# Exploring a minibinder's interface with a DUF2190 family protein

The target is a DUF2190 family protein, or possibly one domain of it: MAKKAHDDVIDGALIVVRSNCTRMTACVGEPTTYAEANTGGAKCLAVATMVAGDFTLSAGDVSGRKIRVGAKSGVSITATGSVDHIALLDVTNARLLYVTTCGSQVLTSGNSMSFAAWDIEIASPV

The starting design is a 63-residue minibinder: DAIVRKKFGNLEIEVDEDYILKVNGEDFLQFIQHPTFTFKSTFIDMIKDAIKKYMPEYDVKDN

Computed backbone of the complex, before any changes:
Amino acid sequence: MAKKAHDDVIDGALIVVRSNCTRMTACVGEPTTYAEANTGGAKCLAVATMVAGDFTLSAGDVSGRKIRVGAKSGVSITATGSVDHIALLDVTNARLLYVTTCGSQVLTSGNSMSFAAWDIEIASPV
Amino acid sequence: DAIVRKKFGNLEIEVDEDYILKVNGEDFLQFIQHPTFTFKSTFIDMIKDAIKKYMPEYDVKDN
Repeated sequence: MAKKAHDDVIDGALIVVRSNCTRMTACVGEPTTYAEANTGGAKCLAVATMVAGDFTLSAGDVSGRKIRVGAKSGVSITATGSVDHIALLDVTNARLLYVTTCGSQVLTSGNSMSFAAWDIEIASPV
Repeated sequence: DAIVRKKFGNLEIEVDEDYILKVNGEDFLQFIQHPTFTFKSTFIDMIKDAIKKYMPEYDVKDN
């Protein structure tokens, strides 16, 4: 009904991610807490620094809104494991902002990895 | 834990097993990519704050 208001609400939530995300981490297994997903945490294999400019808010591919998380290259791997989750973290407030899955890949401590760009898309329901 | 529900005064937000978010029982938005279960609760909080800001008719209260 009020499409503008719905888009603003979706954007409001997505902007929380953009405005507060300071780290994106490669995780072995699904982190359920900030601590396990962060540097030194049991599930954390690699940490990329994130800033607001890494995020692009736009119209969804289907409908609604999306935010694109930009690619990150040259990310140091600090622990060996098979990455299968990606976490977005807010270090300032010590919170886990978003967790998603990714294709499994063996990461070896001391090497580097890249995150490909990926999207969070939220549509209006039918 | 397939359905996560929170109430904020007269506002009730629910994310169901199909990742449809409902506000007071009405479909409101849908995730295209399904985040993990942990994010359902966090996303409800983000949506509650956005509703408070952009749809003041709901008179949102914090819990």

All structures and binding changes here are computed predictions, not measurements.

The binder's fourth strand and following loop form backbone hydrogen bonds with target Ala123, Glu121 and Val99. Its helix lies against the target helix around Val9 and Ala13. Each variant is built on, and compared with, the template, meaning the best design so far. Residues belong to the binder unless labelled as the target's.

## 1. L29D+Y54R

What does L29D+Y54R do to the starting design?

Result: Predicted affinity falls sharply. Leu29 originally rests on target Ile122, and Tyr54 on target Asp8 and Val9. The variant has no reliable pose, but placing charges against nonpolar side chains is plausibly costly.

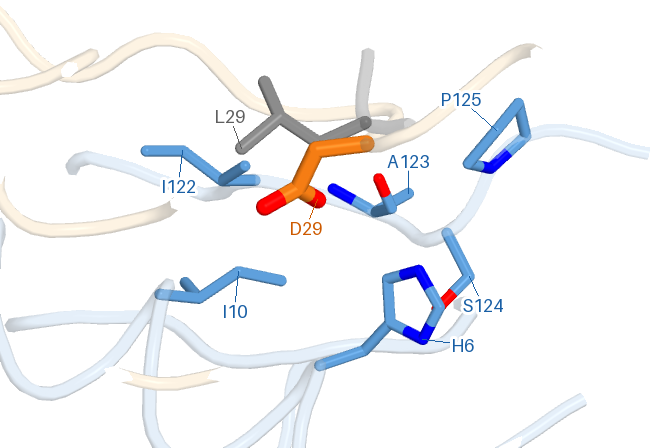
L29D is overlaid on the template's pose near target Ile122, with the old side chain gray, the new one orange and target residues blue. Each close-up shows one of several predicted models, with close polar atoms joined by dashes; a bond that most other predictions lack is treated as absent in the text.

## 2. D27N+T38N

How do the two asparagines of D27N+T38N fare?

Result: Predicted binding is weaker. In the template, strand residue Asp27 meets target Pro125, and helix residue Thr38 meets target Thr32. The variant's placement is uncertain, leaving the decline unexplained.

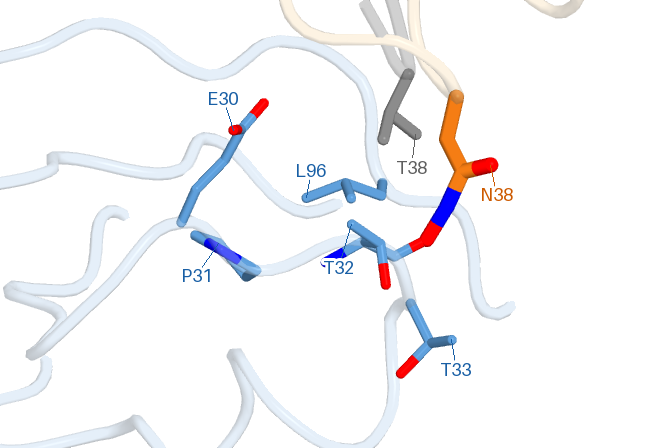
T38N is shown near target Glu30, Pro31 and Thr32.

## 3. F28N+M55H

What follows from F28N+M55H?

Result: The modelled interaction gets much weaker. Phe28 and Met55 both cover target His6 and Val9, with Met55 also reaching target Ala5. Polar replacements probably cover this patch poorly, though their contacts cannot be assigned.

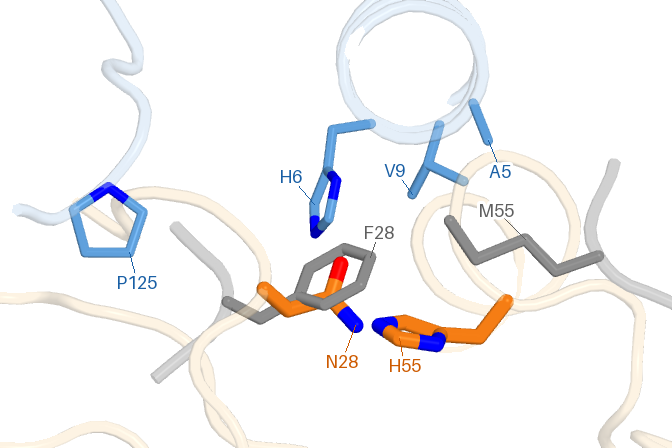
F28N+M55H is laid onto the template's pose beside target Ala5, His6 and Val9.

## 4. L29F+I32A+F39L

What if L29F+I32A+F39L resizes three nonpolar side chains?

Result: Predicted affinity falls. The template sets Leu29 against target Ile122, Ile32 against target Glu121 and Ala123, and Phe39 against target Leu97 and Tyr98. Shape may matter here, but no dependable pose shows how.

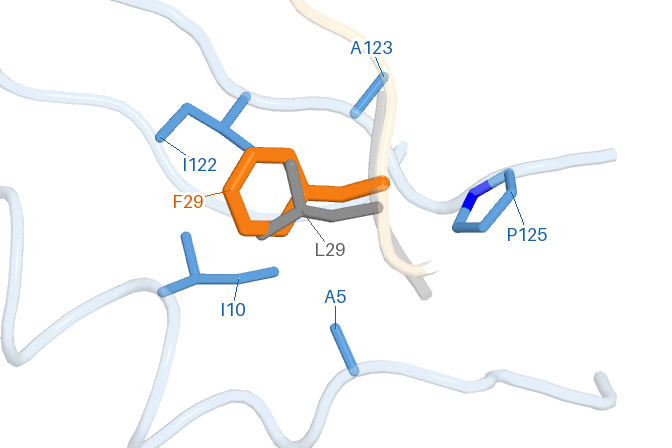
L29F appears near target Ile10 and Ile122.

## 5. F31K+P35V

How does F31K+P35V affect the strand and loop?

Result: Binding is predicted to be far weaker. Phe31 normally contacts target Ile122, and Pro35 target Tyr98. The new arrangement is unresolved; burying lysine's charge or losing proline's rigidity could each hurt.

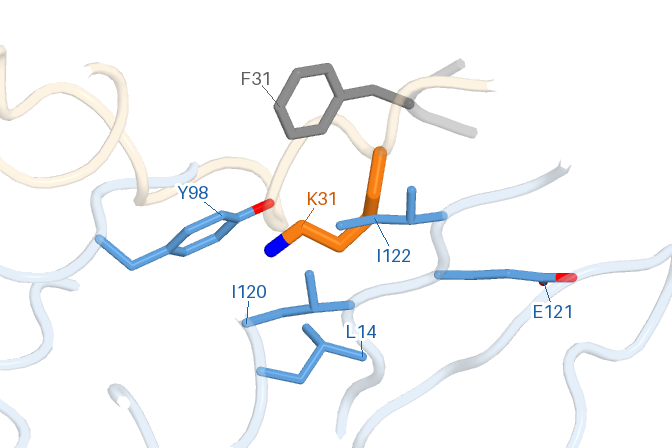
F31K is superimposed on the template's pose near target Tyr98 and Ile122.

## 6. Q30L+Q33F

What happens when Q30L+Q33F replaces two glutamines?

Result: Predicted affinity drops steeply. Gln30 pairs backbone to backbone with target Ala123, while Gln33's side chain hydrogen-bonds to the backbone of target Glu121. Phenylalanine cannot supply that bond, a possible cause, although the variant cannot be placed reliably.

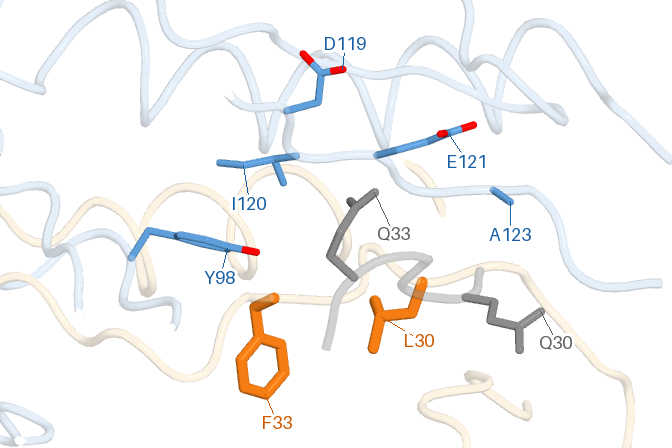
Q30L+Q33F is overlaid on the template's pose near target Glu121 and Ala123.

## 7. Q30V+M46N

Where does Q30V+M46N lead?

Result: The modelled interaction weakens greatly. No trustworthy pose emerges. Valine could in principle keep Gln30's backbone bond to target Ala123, whereas polar asparagine seems a poor substitute for Met55 against target Ala13 and Val16.

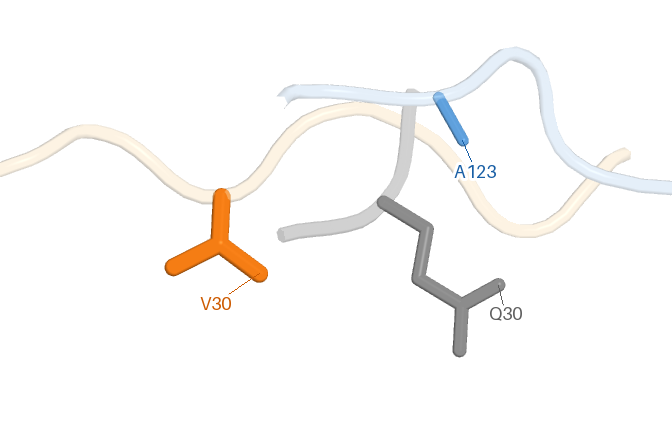
Q30V is laid onto the template's pose beside target Ala123.

## 8. F39G+T42V

What does F39G+T42V do in the binder's helix?

Result: Predicted affinity rises sharply, and this variant becomes the template. Gly39 gives up phenylalanine's packing against target Leu97 and Tyr98, while Val42, like threonine, only grazes target Leu96 and Leu97, now brushing target Tyr98 too.

The gains lie nearby: Thr36 adds a hydrogen bond to the backbone of target Val99, Phe37's backbone bonds to target Glu30, and Thr38 reaches target Val99. Removing the bulky ring may let this segment settle closer, though neither mutation is tested alone.

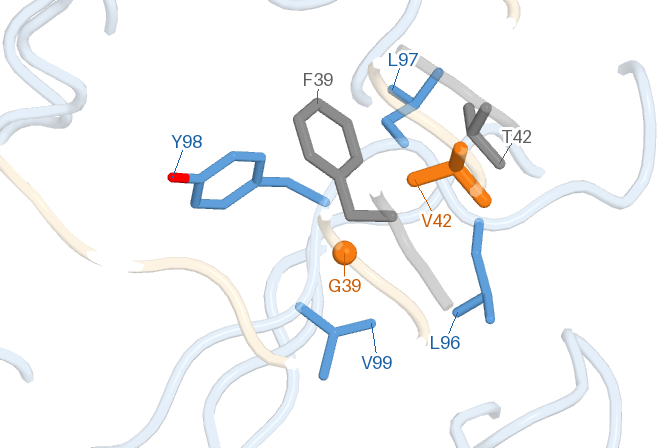
F39G+T42V is shown with target Leu96, Leu97, Tyr98 and Val99.

## 9. I32S+T38N+M46I

How does the new template respond to I32S+T38N+M46I?

Result: Predicted binding is much weaker. Ser32 keeps the backbone bond to target Glu121 but loses target Ala123. Asn38 bonds to the backbone of target Pro31 but gives up target Val99 and one bond to target Glu30. Ile46 loses target Val17, and Phe43 loses target Leu14. Thinner nonpolar packing may be responsible.

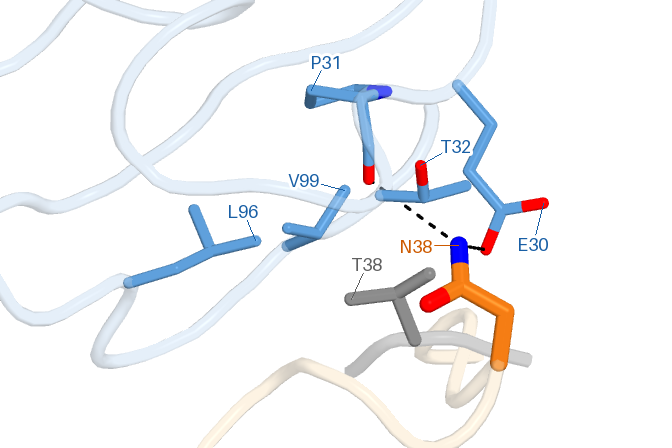
T38N appears among target Glu30, Pro31, Thr32 and Val99.

## 10. F31Y+I47M+M55E

What comes of F31Y+I47M+M55E?

Result: Predicted affinity falls a long way. Phe31 covers target Ile122, Ile47 target Val9 and Ala13, and Met55 target Met1, Ala5, His6 and Val9. The new contacts are uncertain, but a hydroxyl and a charge may suit these largely nonpolar sites poorly.

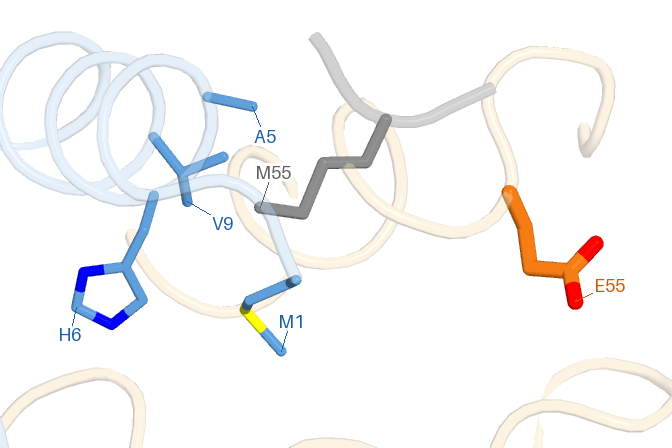
M55E is overlaid on the template's pose near target Met1, Ala5, His6 and Val9.

## 11. Q30R+F31V

How does the strand take Q30R+F31V?

Result: The modelled interaction gets far weaker. Arg30 retains the backbone bond to target Ala123 and reaches target Val126, but Val31 loses target Ile122. Contacts with target Val99 and Ala13 also thin out, suggesting that Phe31's ring helps seat the wider interface.

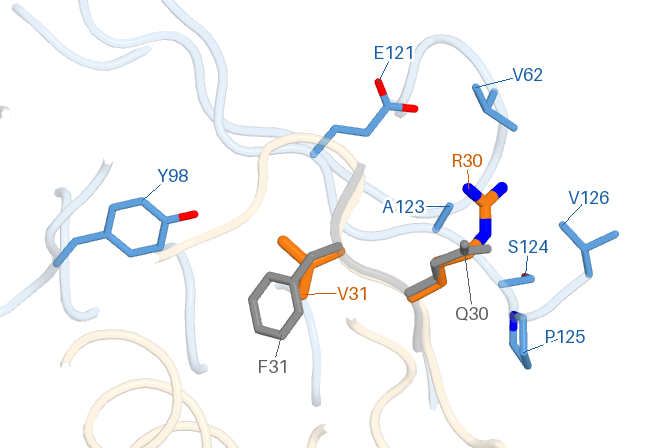
Q30R+F31V is shown near target Tyr98, Glu121, Ala123 and Val126.

## 12. T38N+I51L

What is the effect of T38N+I51L?

Result: Predicted binding weakens. Leu51 meets target Val9 as isoleucine does. Asn38 keeps both bonds to target Glu30 and adds one to the backbone of target Pro31, yet loses target Val99. The extra bond may not repay that packing, or leucine may fit less well.

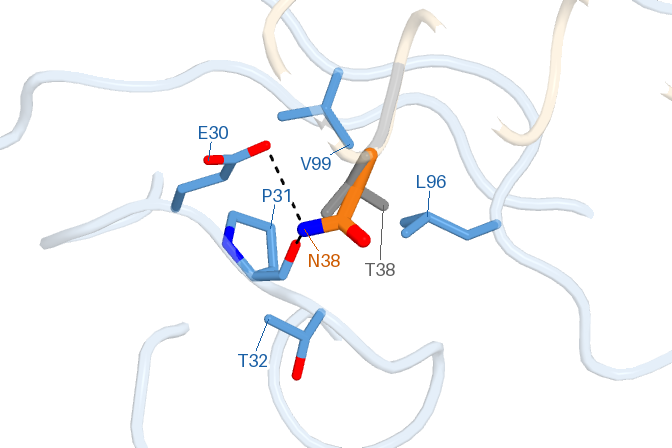
T38N is drawn beside target Glu30, Pro31 and Val99.

## 13. T38N+Y54E

What about T38N+Y54E?

Result: Predicted affinity falls markedly. Asn38 again trades target Val99 for target Pro31. Glu54 still touches target Val9 but puts a negative charge near target Asp8, and Met55 loses target His6. Repulsion plausibly makes this decline larger than the previous one.

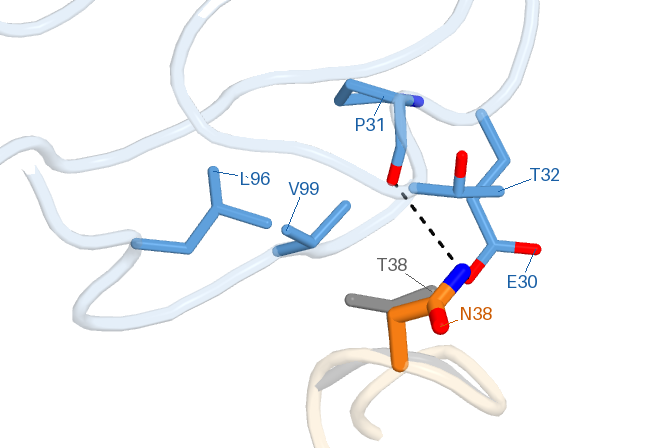
T38N is pictured with target Glu30, Thr32 and Val99.

## 14. Q33P+T38D+Y54D

How does Q33P+T38D+Y54D compare?

Result: Modelled binding is far weaker. In this template, Gln33 hydrogen-bonds to target Tyr98 and Thr100, which proline's side chain cannot do. The pose is unclear, but Asp38 and Asp54 could be repelled by target Glu30 and Asp8, the respective partners of Thr38 and Tyr54.

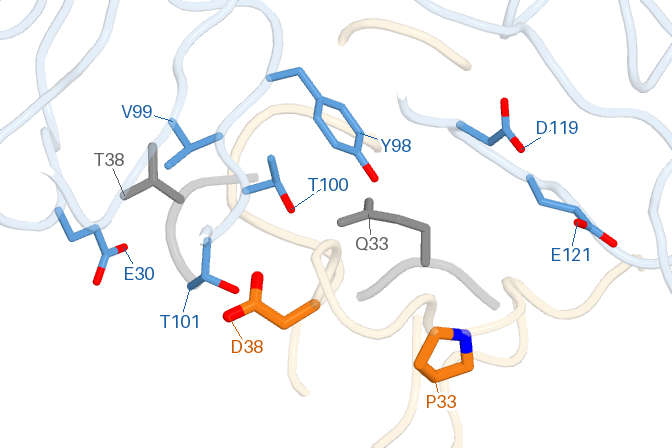
Q33P+T38D appears near target Glu30, Tyr98 and Thr100.

## 15. D27P+L29A+M46I

What changes with D27P+L29A+M46I?

Result: The modelled interaction gets stronger, so all three mutations join the template. Pro27 keeps aspartate's contact with target Pro125, while Ala29 only skims target Ile122. Ile46 exchanges target Val17 for target Leu97. Elsewhere, Thr38 gains packing against target Glu30, and Met55 loses target His6. An uncharged, rigid Pro27 or the repacked Ile46 may help, but their contributions cannot be separated.

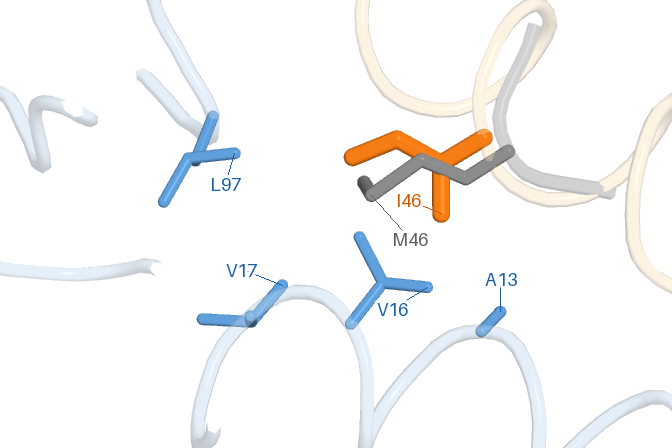
M46I is shown with target Ala13, Val16, Val17 and Leu97.

## 16. F37P+A50Q

What does F37P+A50Q bring to the helix?

Result: Predicted affinity rises, and both mutations are kept. Pro37 loses the backbone bond to target Glu30, while Gln50 adds target Ala13 to alanine's contacts with target Val9 and Gly12. Met55 gains target Ala5, and Phe43 loses target Leu14. Proline may steady the start of the helix, and the longer glutamine may cover more surface.

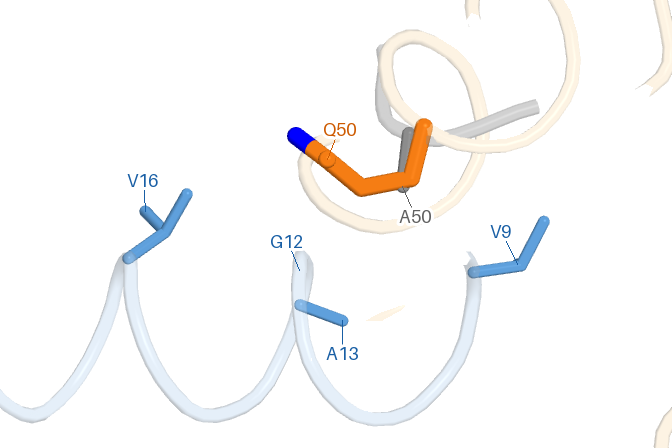
A50Q appears beside target Val9, Gly12, Ala13 and Val16.

## What does this target want from a binder?

The best design carries D27P+L29A+F37P+F39G+T42V+M46I+A50Q, with a confidently modelled interface and far stronger predicted binding than the start.

Its sequence is: DAIVRKKFGNLEIEVDEDYILKVNGEPFAQFIQHPTPTGKSVFIDIIKDQIKKYMPEYDVKDN

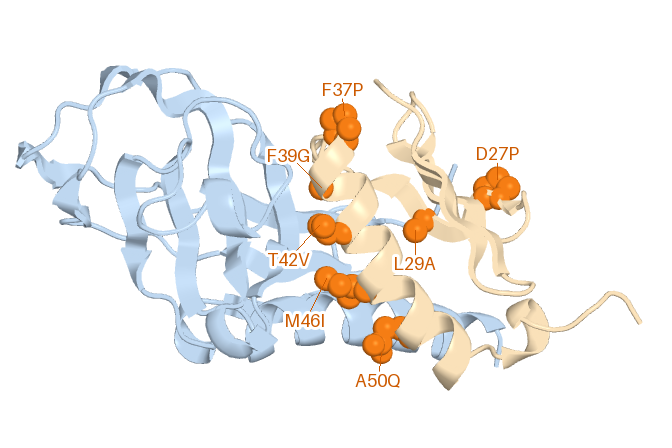
The final complex shows the target in pale blue, the binder in pale orange and side chains that differ from the start as orange spheres.

The predictions favor backbone pairing from Gln30 and Ile32 to target Ala123 and Glu121, supported by aromatic Phe28 and Phe31 and hydrogen-bonding Gln33. Along the target helix they favor largely nonpolar side chains at binder positions 43, 46, 47, 51, 54 and 55, with room for glutamine at 50. Threonines at 36 and 38 combine hydrogen bonds to target Glu30 with packing against target Val99. The largest predicted gain pairs glycine at 39 with valine at 42.

Because mutations always come in groups, the cautions are inferences. The predictions disfavor polar or charged replacements over the nonpolar patches, shrinking Phe31 or Ile32, asparagine at 38, and acidic side chains facing target Asp8 or Glu30.